The binder, an antibody Fv, covered a patch of helices and adjoining loops on a peptidoglycan binding-like domain-containing protein from Cyanobacteriota. This surface mixed aromatic rings, asparagines and arginines with exposed backbone around several glycines. All structures and outcomes here came from computation, and none was measured in an experiment.

Target sequence: MSAMTNIETNGKSTVSTATIPASASVQSAAVQSRGIDLPLLKLGAAGEAVRFAQQRFIANGYRIGFNGQYGPQMKAAVEHFQRNYGGLVVDGIIGENTWRVLCDGDAEFRRLGRTFRVRFQTTKYPYDVNMPELYQGSVGDAVECLQLRLYDNGFFLFIDGIFGPKTLEVVKAFQRREGLKVDGIVGVQTWRKLGE

Starting design: VH: QVQLVQSGAEVKKPGSSVKVSCKASGYTSRLRFINWVRQAPGQGLEWIGQINTNNGKTNYNAKFQGRVTITVDKSTTTAYMELSSLRSEDTAVYFCAGVDYGVSLFAMDYWGQGTTVTVSS VL: DIQMTQSPSSLSASVGDRVTITCKASQDIFDFLAWYQQKPGKAPKFLIYYTDDRAWGVPDRFSGSGSGTDFTLTISSLQPEDFATYFCQQEYNYPRTFGQGTKLEIK

Predicted starting complex, target first:
């Protein structure tokens, strides 16, 4: 199995399967599974993933809409961030590298005094790009984002991309603290609070 | 809440190098960027460069490209700016300035006290 | 490079006066502009970012406005401690560039 995992763009990377010799491929196939990635976001996207990214940009101080619509204003903010953060490709696309930076951060949306108001704007794009649902047994970059957000919310856990028993315990503790359904499942309502 | 303390004044000969340190203390986990800015006597502010403390990536003013190196030692929470091939026009006060990531975008929130570098022939 | 031009380069004013300092960018920088205050022999002090957001502890007599290429710092009622040099700075792109400064002196 051949894989090309070294993507230097801010867009979503395509992981090519890499060399798996006959003997190594049997062992690798038995151990490896594809992780749950965060969705690639670009101009024209809309959905809960766009809303979550907007929460993270607003928490970082950007003045953009909070409507789950990836429009030209959001694209300009993404490009400004990519250009000024350093080490990111400036393409206006939220991929693996940009997601990682957005998920890592101790900026608190609520503590900054920002008011979340739903803006009544003409909606242009289908609202269909959503954050993945995560639960015990989930693995991948989306789990890393979850763990980073929980860590930045004051919970101790490893950022290993594996939704194990410790991550479950922390998710339930977070849900309890935030007044959410305490089910250990990271769905829309839990993601919305994590983005704050 | 964050304090930046710089190394002391330096007197240098033309052609030599200077390395100025900038030690951070306090809640330094939020200092994601360190800038270096200089001010010649009676002059305005001139941006030299920036380092992203998380990934080590630098961005330099082209005026200084090839003569400046900015580094960070995370274990001591200290940033450094080294300027080589010094000339008399490099005589200035050199400031480090930290960016409080997630509060003020990329604005320079915290400033060191400045380090006077004098280059005399 | 984005040039930042301040006006005036100096002005004299009395305590209680309303003071306006302008900053003009050589290209559109949207709202990515900060203001700093500097007293003689001291480091610059962070004052305003994102055109009009005051830094922590900055009195509300300081306000910023503008967008695009034209920006303004206003001090609504000048206090003795406000006599200093003021710099604008764009954070839109690299290299970071400052205005040449505006020296505010007591009359």
């Amino acid at each position: 199995m051949s894989a090309m995992t070294n993507i230097e763009t801010n867009g979503k990377s395509t992981v090519s399967t890499a060399t798996i010799p006959a003997s190594a491929s049997v062992q690798s196939a038995a151990v490896q599974s594809r992780g749950i990635d965060l969705p690639l976001l670009k101009l024209g996207a809309a959905g809960e993933a766009v809303r979550f990214a907007q929460q993270r940009f607003i928490a970082n101080g950007y003045r953009i809409g909070f409507n789950g619509q990836y429009g030209p204003q959001m694209k300009a903010a993404v490009e400004h961030f990519q250009r000024n953060y350093g080490g990111l490709v400036v393409d206006g696309i939220i991929g693996e590298n940009t997601w990682r930076v957005l998920c890592d951060g101790d900026a608190e949306f609520r503590r900054l005094g920002r008011t979340f108001r739903v803006r009544f704007q003409t909606t242009k794009y289908p609202y269909d790009v959503n954050m993945p649902e995560l639960y015990q047994g989930s693995v991948g970059d989306a789990v890393e984002c979850l763990q980073l957000r929980l860590y930045d919310n004051g919970f101790f856990l490893f950022i290993d991309g594996i939704f194990g028993p410790k991550t479950l315990e922390v998710v339930k503790a977070f849900q309890r603290r935030e007044g959410l359904k305490v089910d250990g499942i990271v769905g829309v309502q839990t993601w919305r609070k994590l983005g704050e | 809440q964050v304090q930046l303390v710089q190394s002391g004044a330096e007197v240098k000969k033309p052609g030599s190098s200077v390395k100025v340190s900038c030690k951070a203390s306090g809640y330094t986990s939020r200092l994601r960027f360190i800038n270096w800015v200089r001010q010649a006597p009676g002059q305005g502010l001139e941006w030299i460069g920036q380092i992203n403390t998380n990934n080590g990536k630098t961005n330099y003013n082209a005026k200084f490209q090839g003569r400046v190196t900015i580094t960070v030692d995370k274990s001591t929470t200290t940033a450094y700016m080294e300027l080589s091939s010094l000339r008399s026009e490099d005589t200035a006060v050199y400031f480090c300035a930290g960016v409080d990531y997630g509060v003020s975008l990329f604005a320079m929130d915290y400033w060191g006290q400045g380090t006077t570098v004098t280059v005399s022939s | 490079d984005i040039q930042m031009t301040q006006s005036p380069s100096s002005l004299s004013a009395s305590v209680g006066d309303r003071v306006t300092i302008t900053c003009k960018a050589s290209q559109d920088i949207f709202d990515f502009l900060a203001w700093y205050q500097q007293k003689p022999g001291k480091a610059p002090k962070f004052l305003i970012y994102y055109t009009d957001d005051r830094a922590w502890g900055v009195p509300d007599r300081f306000s910023g406005s503008g967008s695009g290429t034209d920006f303004t710092l206003t001090i609504s009622s000048l206090q003795p401690e406000d006599f200093a040099t003021y710099f604008c700075q764009q954070e839109y792109n690299y290299p970071r560039t400052f205005g040449q400064g505006t020296k505010l002196e007591i009359k």

Numbering runs sequentially along each chain. Binder residues are marked VH or VL, and unmarked residues belong to the target. Each round was compared with the template, the best design up to that point.

## Round 1

The replacements were VH arginine 30 to proline, VL tyrosine 50 to valine and VL aspartate 52 to glutamate. VH Arg30 had no stable contact. VL Tyr50 lay against Gly61, Tyr62 and Arg63 and hydrogen-bonded with Arg63, which also formed a salt bridge with VL Asp52.

The variant scored far below the template and could not be placed reliably. Valine probably covered too little of this loop, though the other replacements may have contributed.

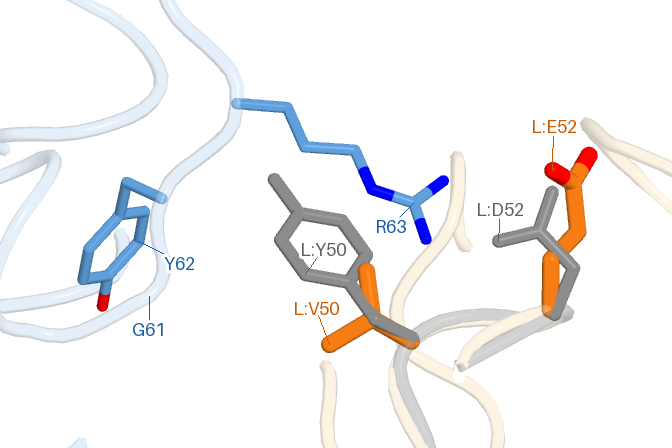
VL tyrosine 50 to valine and aspartate 52 to glutamate, overlaid on the template's pose near Gly61, Tyr62 and Arg63, with old side chains gray, new ones orange and target residues blue. In every panel, a dashed line is a polar contact in that particular model; the description keeps to bonds found in a majority of the models.

## Round 2

This round changed VH glutamine 50 to tryptophan and VH tyrosine 101 to phenylalanine. The glutamine grazed Asn84, while the tyrosine hydrogen-bonded to Asn60 and rested on Tyr85.

The pair scored below the template, with no dependable pose. Phenylalanine lacks tyrosine's hydrogen-bonding hydroxyl, but crowding by the tryptophan was just as plausible a cause.

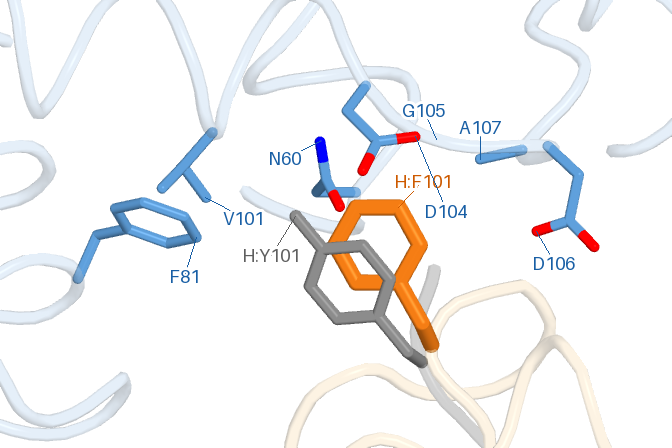
VH tyrosine 101 to phenylalanine, overlaid on the template's pose near Asn60, Phe81 and Asp106.

## Round 3

Next came VH arginine 30 to leucine and VH glycine 102 to serine. The arginine had no lasting contact, and the glycine only brushed Ala59 and Asn60.

The result fell far below the template, and its placement was uncertain. Such light contacts did not explain this, although CDR-H3 may have needed glycine's flexibility.

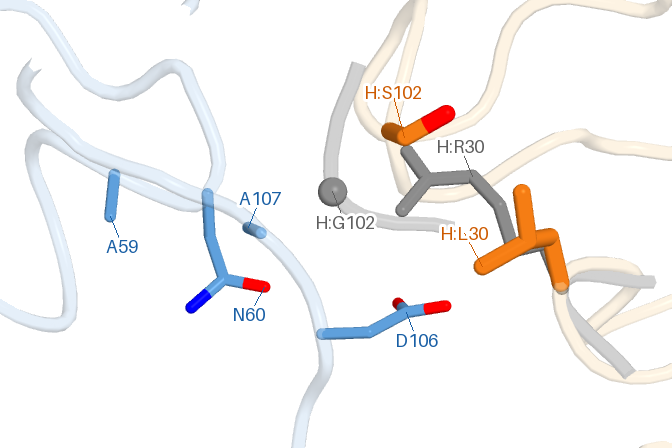
VH arginine 30 to leucine and glycine 102 to serine, overlaid on the template's pose near Ala59, Asn60 and Asp106.

## Round 4

The replacements were VH tyrosine 101 to arginine, VH leucine 105 to asparagine and VL glutamate 91 to leucine. The tyrosine touched Asn60 and Tyr85, the leucine sat on Gly61 and Tyr62, and the glutamate's backbone bonded to His80.

This design scored below the template. In a shifted pose, VH Arg101 formed a salt bridge with Asp106, VH Asn105 bonded to Tyr62 and His80, and VL Leu91 kept the backbone bond. VH Phe106 and VL Tyr92 lost contacts with Asn84, which the new polar pairs apparently did not offset.

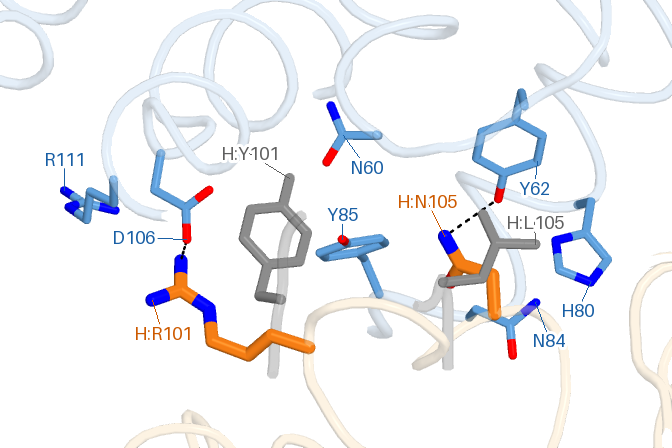
VH tyrosine 101 to arginine and leucine 105 to asparagine, with Tyr62, His80, Asn84 and Asp106.

## Round 5

Here the changes were VH leucine 105 to tyrosine and VL tyrosine 50 to phenylalanine. Both old residues contacted Gly61 and Tyr62, and VL Tyr50 also held Arg63.

The score dropped far below the template's, and no trustworthy pose emerged. A bulkier VH residue may have crowded the loop, or the VL hydroxyl may have been needed.

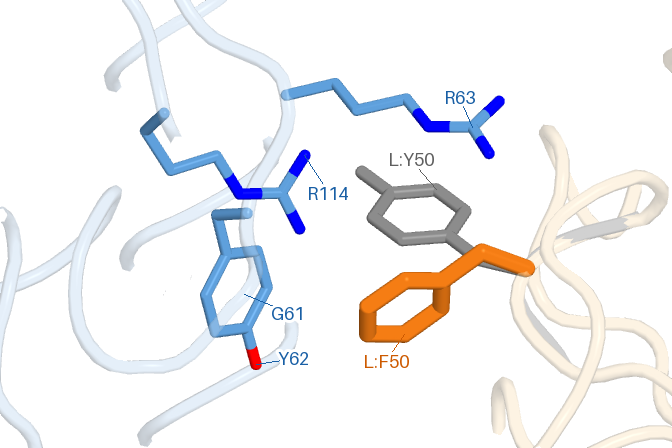
VL tyrosine 50 to phenylalanine, overlaid on the template's pose near Gly61, Tyr62 and Arg63.

## Round 6

The replacements were all in VL: aspartate 52 to asparagine, glutamate 91 to lysine and tyrosine 92 to phenylalanine. The aspartate paired with Arg63, the glutamate's backbone bonded to His80, and the tyrosine's backbone to Arg83 and Asn84.

Together they scored far below the template, leaving the pose unresolved. Removing two negative charges and adding a positive one probably suited this arginine-bearing surface poorly.

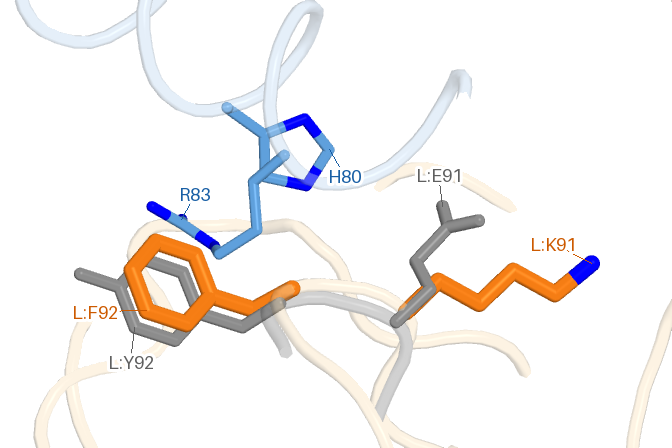
VL tyrosine 92 to phenylalanine and glutamate 91 to lysine, overlaid on the template's pose near His80 and Arg83.

## Round 7

This round combined VH tyrosine 101 to methionine, VH leucine 105 to proline and VL phenylalanine 32 to glycine. The tyrosine met Asn60 and Tyr85, the leucine met Gly61 and Tyr62, and the phenylalanine lay against Tyr62 and His80.

The variant landed far below the template, without a credible placement. Glycine removed an entire packing ring, and proline may have distorted CDR-H3.

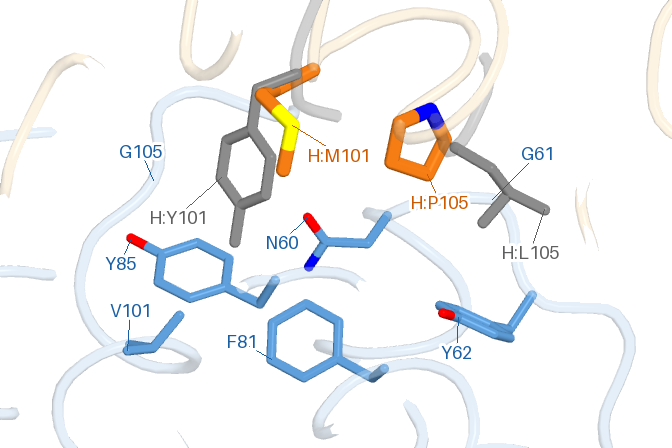
VH tyrosine 101 to methionine and leucine 105 to proline, overlaid on the template's pose near Asn60, Tyr62 and Tyr85.

## Round 8

The replacements were VH arginine 30 to glycine, VH arginine 32 to lysine and VL tyrosine 50 to isoleucine. The first had no regular partner, the second skimmed Tyr85, and the third covered Gly61 through Arg63.

This set scored far below the template and gave no reliable pose. Like valine and phenylalanine, isoleucine could not supply both a ring and a hydroxyl, which suggested a shared cause without proving it.

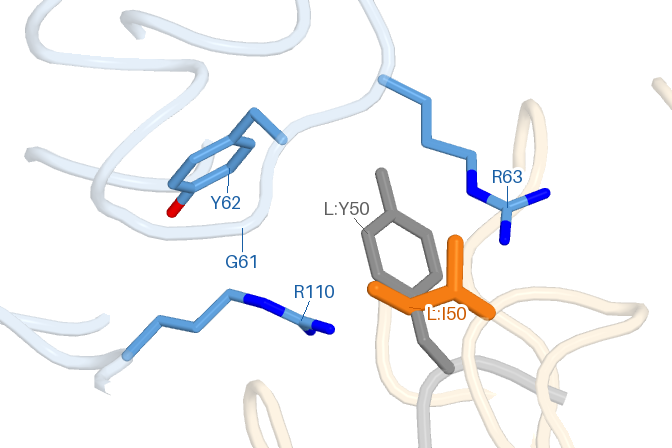
VL tyrosine 50 to isoleucine, with Gly61, Tyr62, Arg63 and Arg110.

## Round 9

Leucine went into three sites: VH asparagine 54 to leucine, VH glycine 102 to leucine and VL tyrosine 92 to leucine. The asparagine grazed Tyr85, the glycine brushed Ala59 and Asn60, and the tyrosine's backbone bonded to Arg83 and Asn84.

Its score was far below the template's, and the pose was doubtful. As in round 3, a side chain at VH 102 may have disturbed the loop.

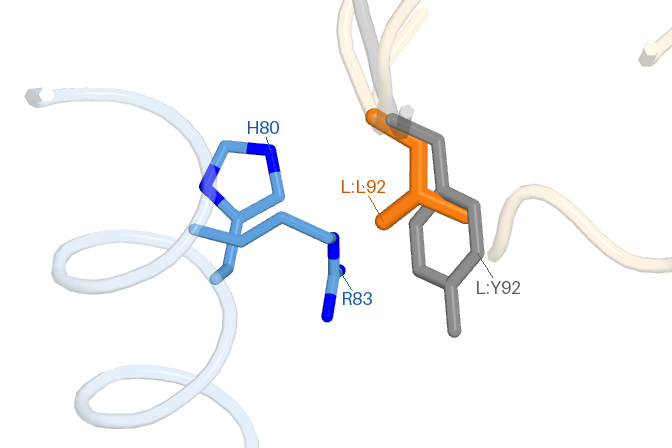
VL tyrosine 92 to leucine, overlaid on the template's pose near His80 and Arg83.

## Round 10

The changes were VH tyrosine 101 to serine, VL phenylalanine 32 to leucine and VL arginine 96 to asparagine. These residues had contacted Asn60 and Tyr85, Tyr62 and His80, and Asn84, respectively.

The design came in far below the template and could not be positioned with confidence. Asparagine was probably too short to keep arginine's hydrogen bond to Asn84, and leucine offered no flat face to the target's rings.

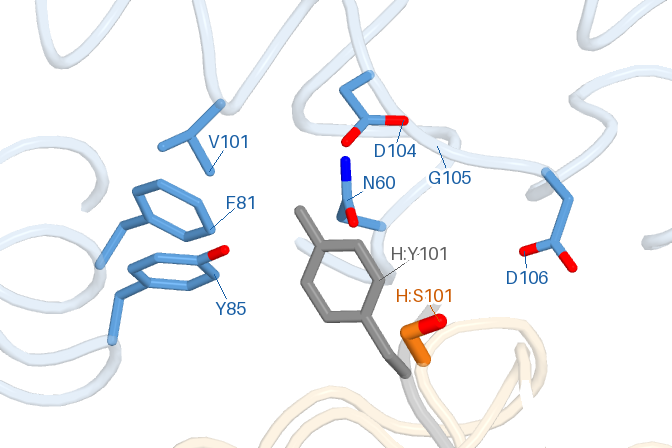
VH tyrosine 101 to serine, overlaid on the template's pose near Asn60, Phe81 and Tyr85.

## Round 11

The replacements were VH lysine 57 to phenylalanine, VH tyrosine 101 to leucine and VL phenylalanine 30 to arginine. The lysine lay over Gly86 and Gly87, the tyrosine touched Asn60 and Tyr85, and the phenylalanine had no consistent contact.

This variant scored above the template and replaced it. VH Phe57 covered the same glycines, VH Leu101 kept Tyr85 without the Asn60 bond, and VL Arg30 reached Ala76. A flat ring plausibly suited the bare glycine backbone, but the credit could not be divided.

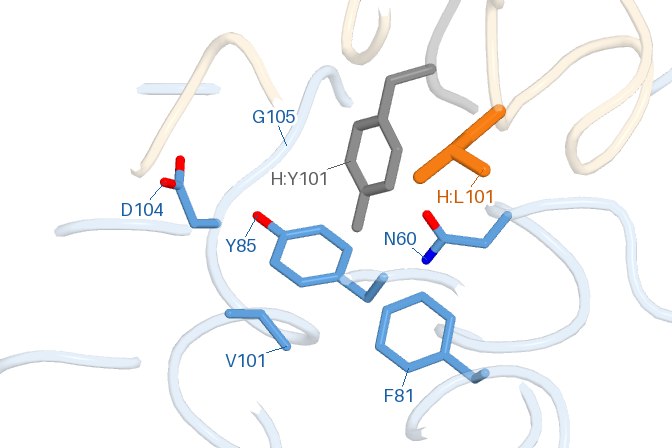
VH tyrosine 101 to leucine, with Asn60, Phe81 and Tyr85.

## Round 12

Next were VH phenylalanine 33 to isoleucine and VH leucine 101 to serine. Both old side chains rested on Tyr85.

The pair scored about level with the template and was not kept. VH Ile33 still met Tyr85, while VH Ser101 only skimmed Asn60, Asp106 and Ala107. Contacts around Arg83 and Asn84 were reshuffled, and VH Phe106 gained Phe81. A large residue at VH 101 therefore seemed dispensable here.

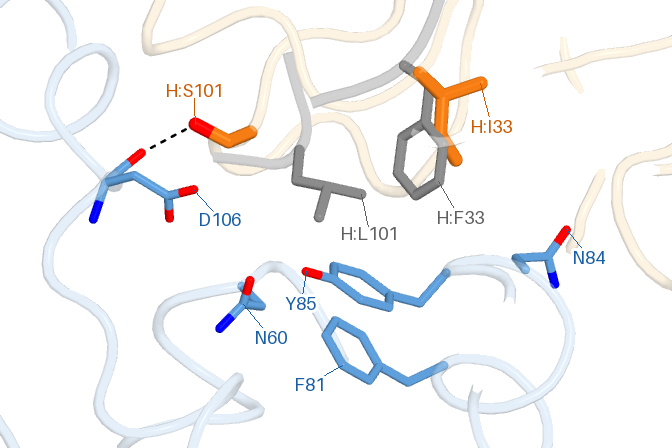
VH leucine 101 to serine and phenylalanine 33 to isoleucine, with Asn60, Phe81, Tyr85 and Asp106.

## Round 13

This round paired VH asparagine 52 to histidine with VL glutamate 91 to leucine. The asparagine lay against Tyr85 and bonded to its backbone, and the glutamate's backbone bonded to His80.

The score was essentially unchanged, so the template stayed. The histidine kept the packing but lost the bond, while the His80 bond survived. As the pose moved, VH Leu105 traded Gly61 for Phe81 and Asn84, and gains perhaps balanced losses.

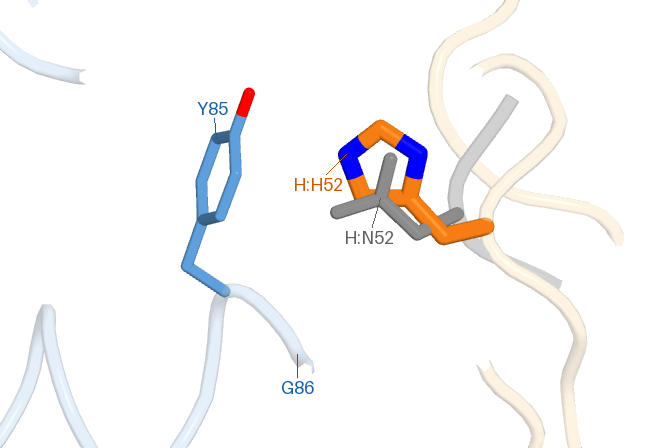
VH asparagine 52 to histidine, with Tyr85 and Gly86.

## Round 14

The replacements were VH arginine 30 to lysine and VH aspartate 100 to alanine. The arginine lightly touched Asp106, Glu108 and Phe109, and the aspartate had no stable contact.

Scoring above the template, this design became the new one. VH Lys30 still grazed Asp106 and Glu108, and VH Ala100 made no lasting contact, but the backbone of VH Val103 gained a bond to Arg114. The benefit may have been indirect, through loop shape or less negative charge facing an acidic patch.

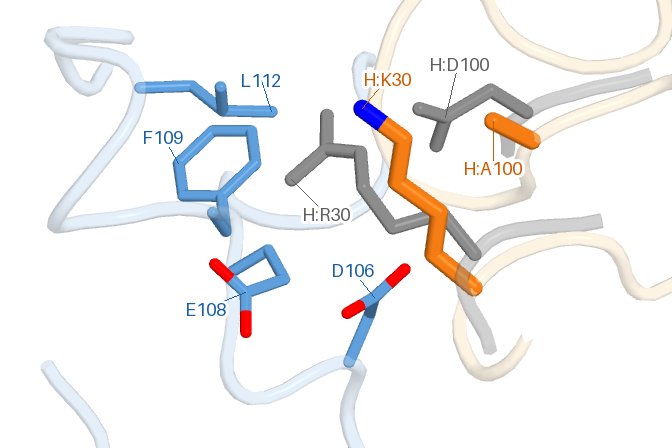
VH arginine 30 to lysine and aspartate 100 to alanine, with Asp106, Glu108, Phe109 and Leu112.

## Round 15

The changes were VH arginine 32 to lysine and VL glutamate 91 to glycine. The arginine brushed Tyr85 and Asp104, and the glutamate held His80 through its backbone.

This pair scored below the template. The lysine grazed only Asp104, and the glycine kept the His80 bond. The pose shifted, moving VH Leu105 from Gly61 onto Phe81 and Asn84. Losing the VH Val103 bond to Arg114 and the VH Asn52 packing on Tyr85 may have been the cost.

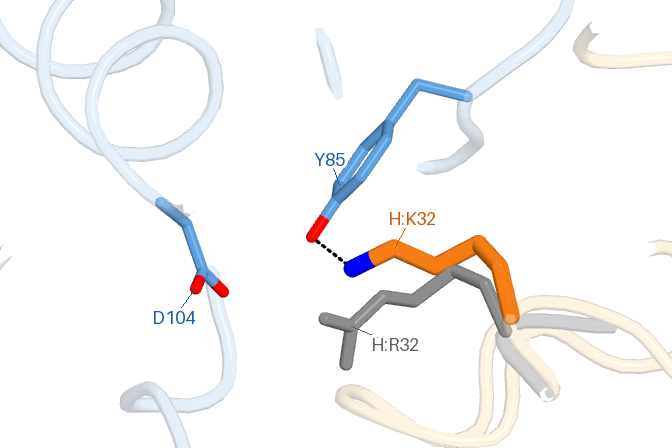
VH arginine 32 to lysine, with Tyr85 and Asp104.

## Round 16

This round repeated VH arginine 32 to lysine and VL glutamate 91 to glycine, adding VH leucine 105 to glycine. In the template, the arginine skimmed Tyr85 and Asp104, the glutamate bonded to His80, and the leucine sat on Gly61 and Tyr62.

The combination scored above the template and was carried forward. VH Lys32 had no steady partner, and VL Gly91 kept its bond. In a shifted pose, the backbones of VH Gly105 and VH Val103 bonded to Asn84, and the valine settled against Phe81 and Tyr85. VH Phe106 left His80 and Asn84, and the valine's Arg114 bond was lost.

Only VH Gly105 distinguished this design from round 15, so it made the difference in this background. Removing the side chain probably let CDR-H3 bring its backbone up to Asn84.

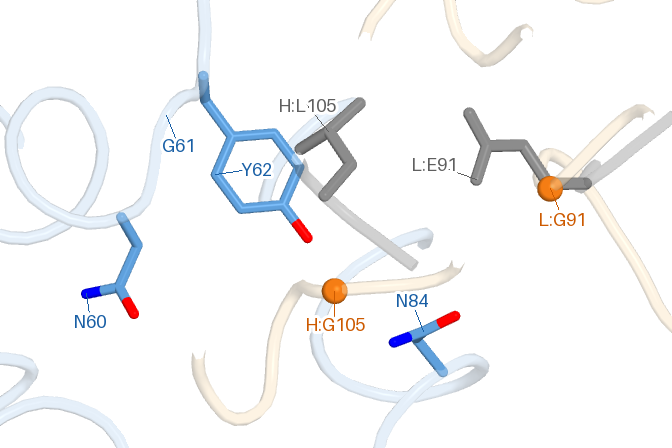
VH leucine 105 to glycine and VL glutamate 91 to glycine, with Asn60, Gly61, Tyr62 and Asn84.

## Round 17

The replacements were VH asparagine 54 to serine, VH serine 104 to alanine and VL phenylalanine 32 to tyrosine. The asparagine bonded to Tyr85. The serine bonded to Asn60's backbone, touched Tyr62 and held Asn84 through its own backbone. The phenylalanine lay against Tyr62 and His80.

The variant scored roughly the same as the template and was not adopted. The pose shifted and both side-chain hydrogen bonds disappeared, but the alanine packed against Asn60 and Tyr62 and kept the Asn84 bond. The tyrosine preserved both ring contacts. Packing and backbone bonding seemed sufficient here.

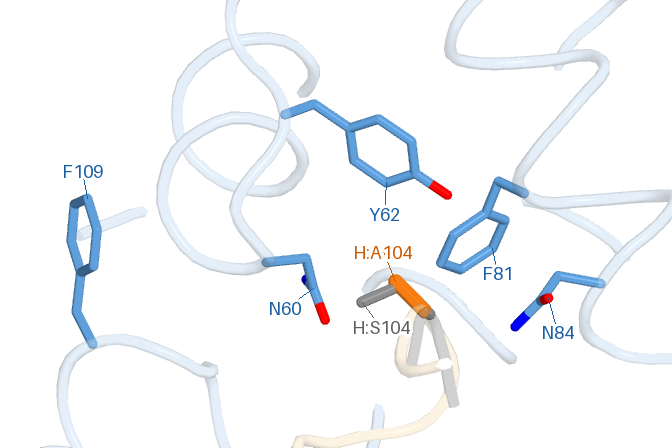
VH serine 104 to alanine, with Asn60, Tyr62 and Asn84.

## What the predictions favored

The best design came from round 16 and scored far above the start, with a confidently predicted interface. It carried VH Lys30, Lys32, Phe57, Ala100, Leu101 and Gly105, plus VL Arg30 and Gly91.

Final design: VH: QVQLVQSGAEVKKPGSSVKVSCKASGYTSKLKFINWVRQAPGQGLEWIGQINTNNGFTNYNAKFQGRVTITVDKSTTTAYMELSSLRSEDTAVYFCAGVALGVSGFAMDYWGQGTTVTVSS VL: DIQMTQSPSSLSASVGDRVTITCKASQDIRDFLAWYQQKPGKAPKFLIYYTDDRAWGVPDRFSGSGSGTDFTLTISSLQPEDFATYFCQQGYNYPRTFGQGTKLEIK

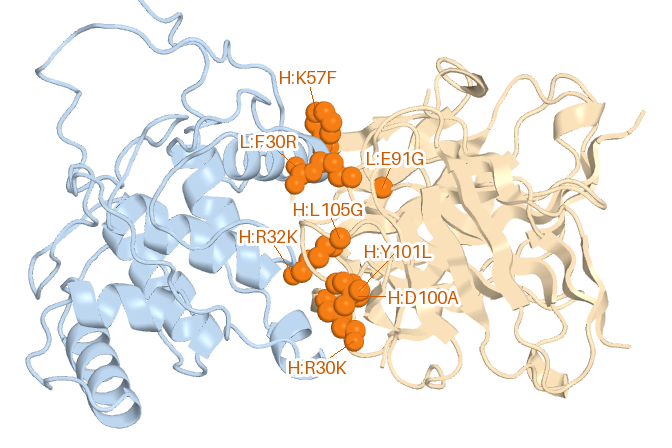
The final complex, with the target pale blue, the binder pale orange and side chains that differ from the start as orange spheres.

The predictions favored surrounding Asn84 with hydrogen bonds, from the backbone of VH 103 to 105 and from VL Tyr94 and Arg96. Glycine at VH 105 suited this arrangement, at least alongside VH Lys32 and VL Gly91. The backbones of VL 91 and 92 held His80 and Arg83, and the His80 bond survived with glutamate, leucine or glycine.

Around that center, the models favored hydrophobic side chains at VH 33 and 103 against Tyr85, phenylalanine at VH 57 over Gly86 and Gly87, and an aromatic ring at VL 32 against Tyr62 and His80. Arg63 was best served by VL Tyr50 with VL Asp52 and Asp53.

The predictions argued against replacing VL Tyr50, VL Asp52, VL Tyr92, VL Arg96 or VH Gly102, shrinking VL Phe32, putting tyrosine or proline at VH 105, and removing the positive charge at VH 30. Each was tried only alongside other replacements, so these cautions remained inferences.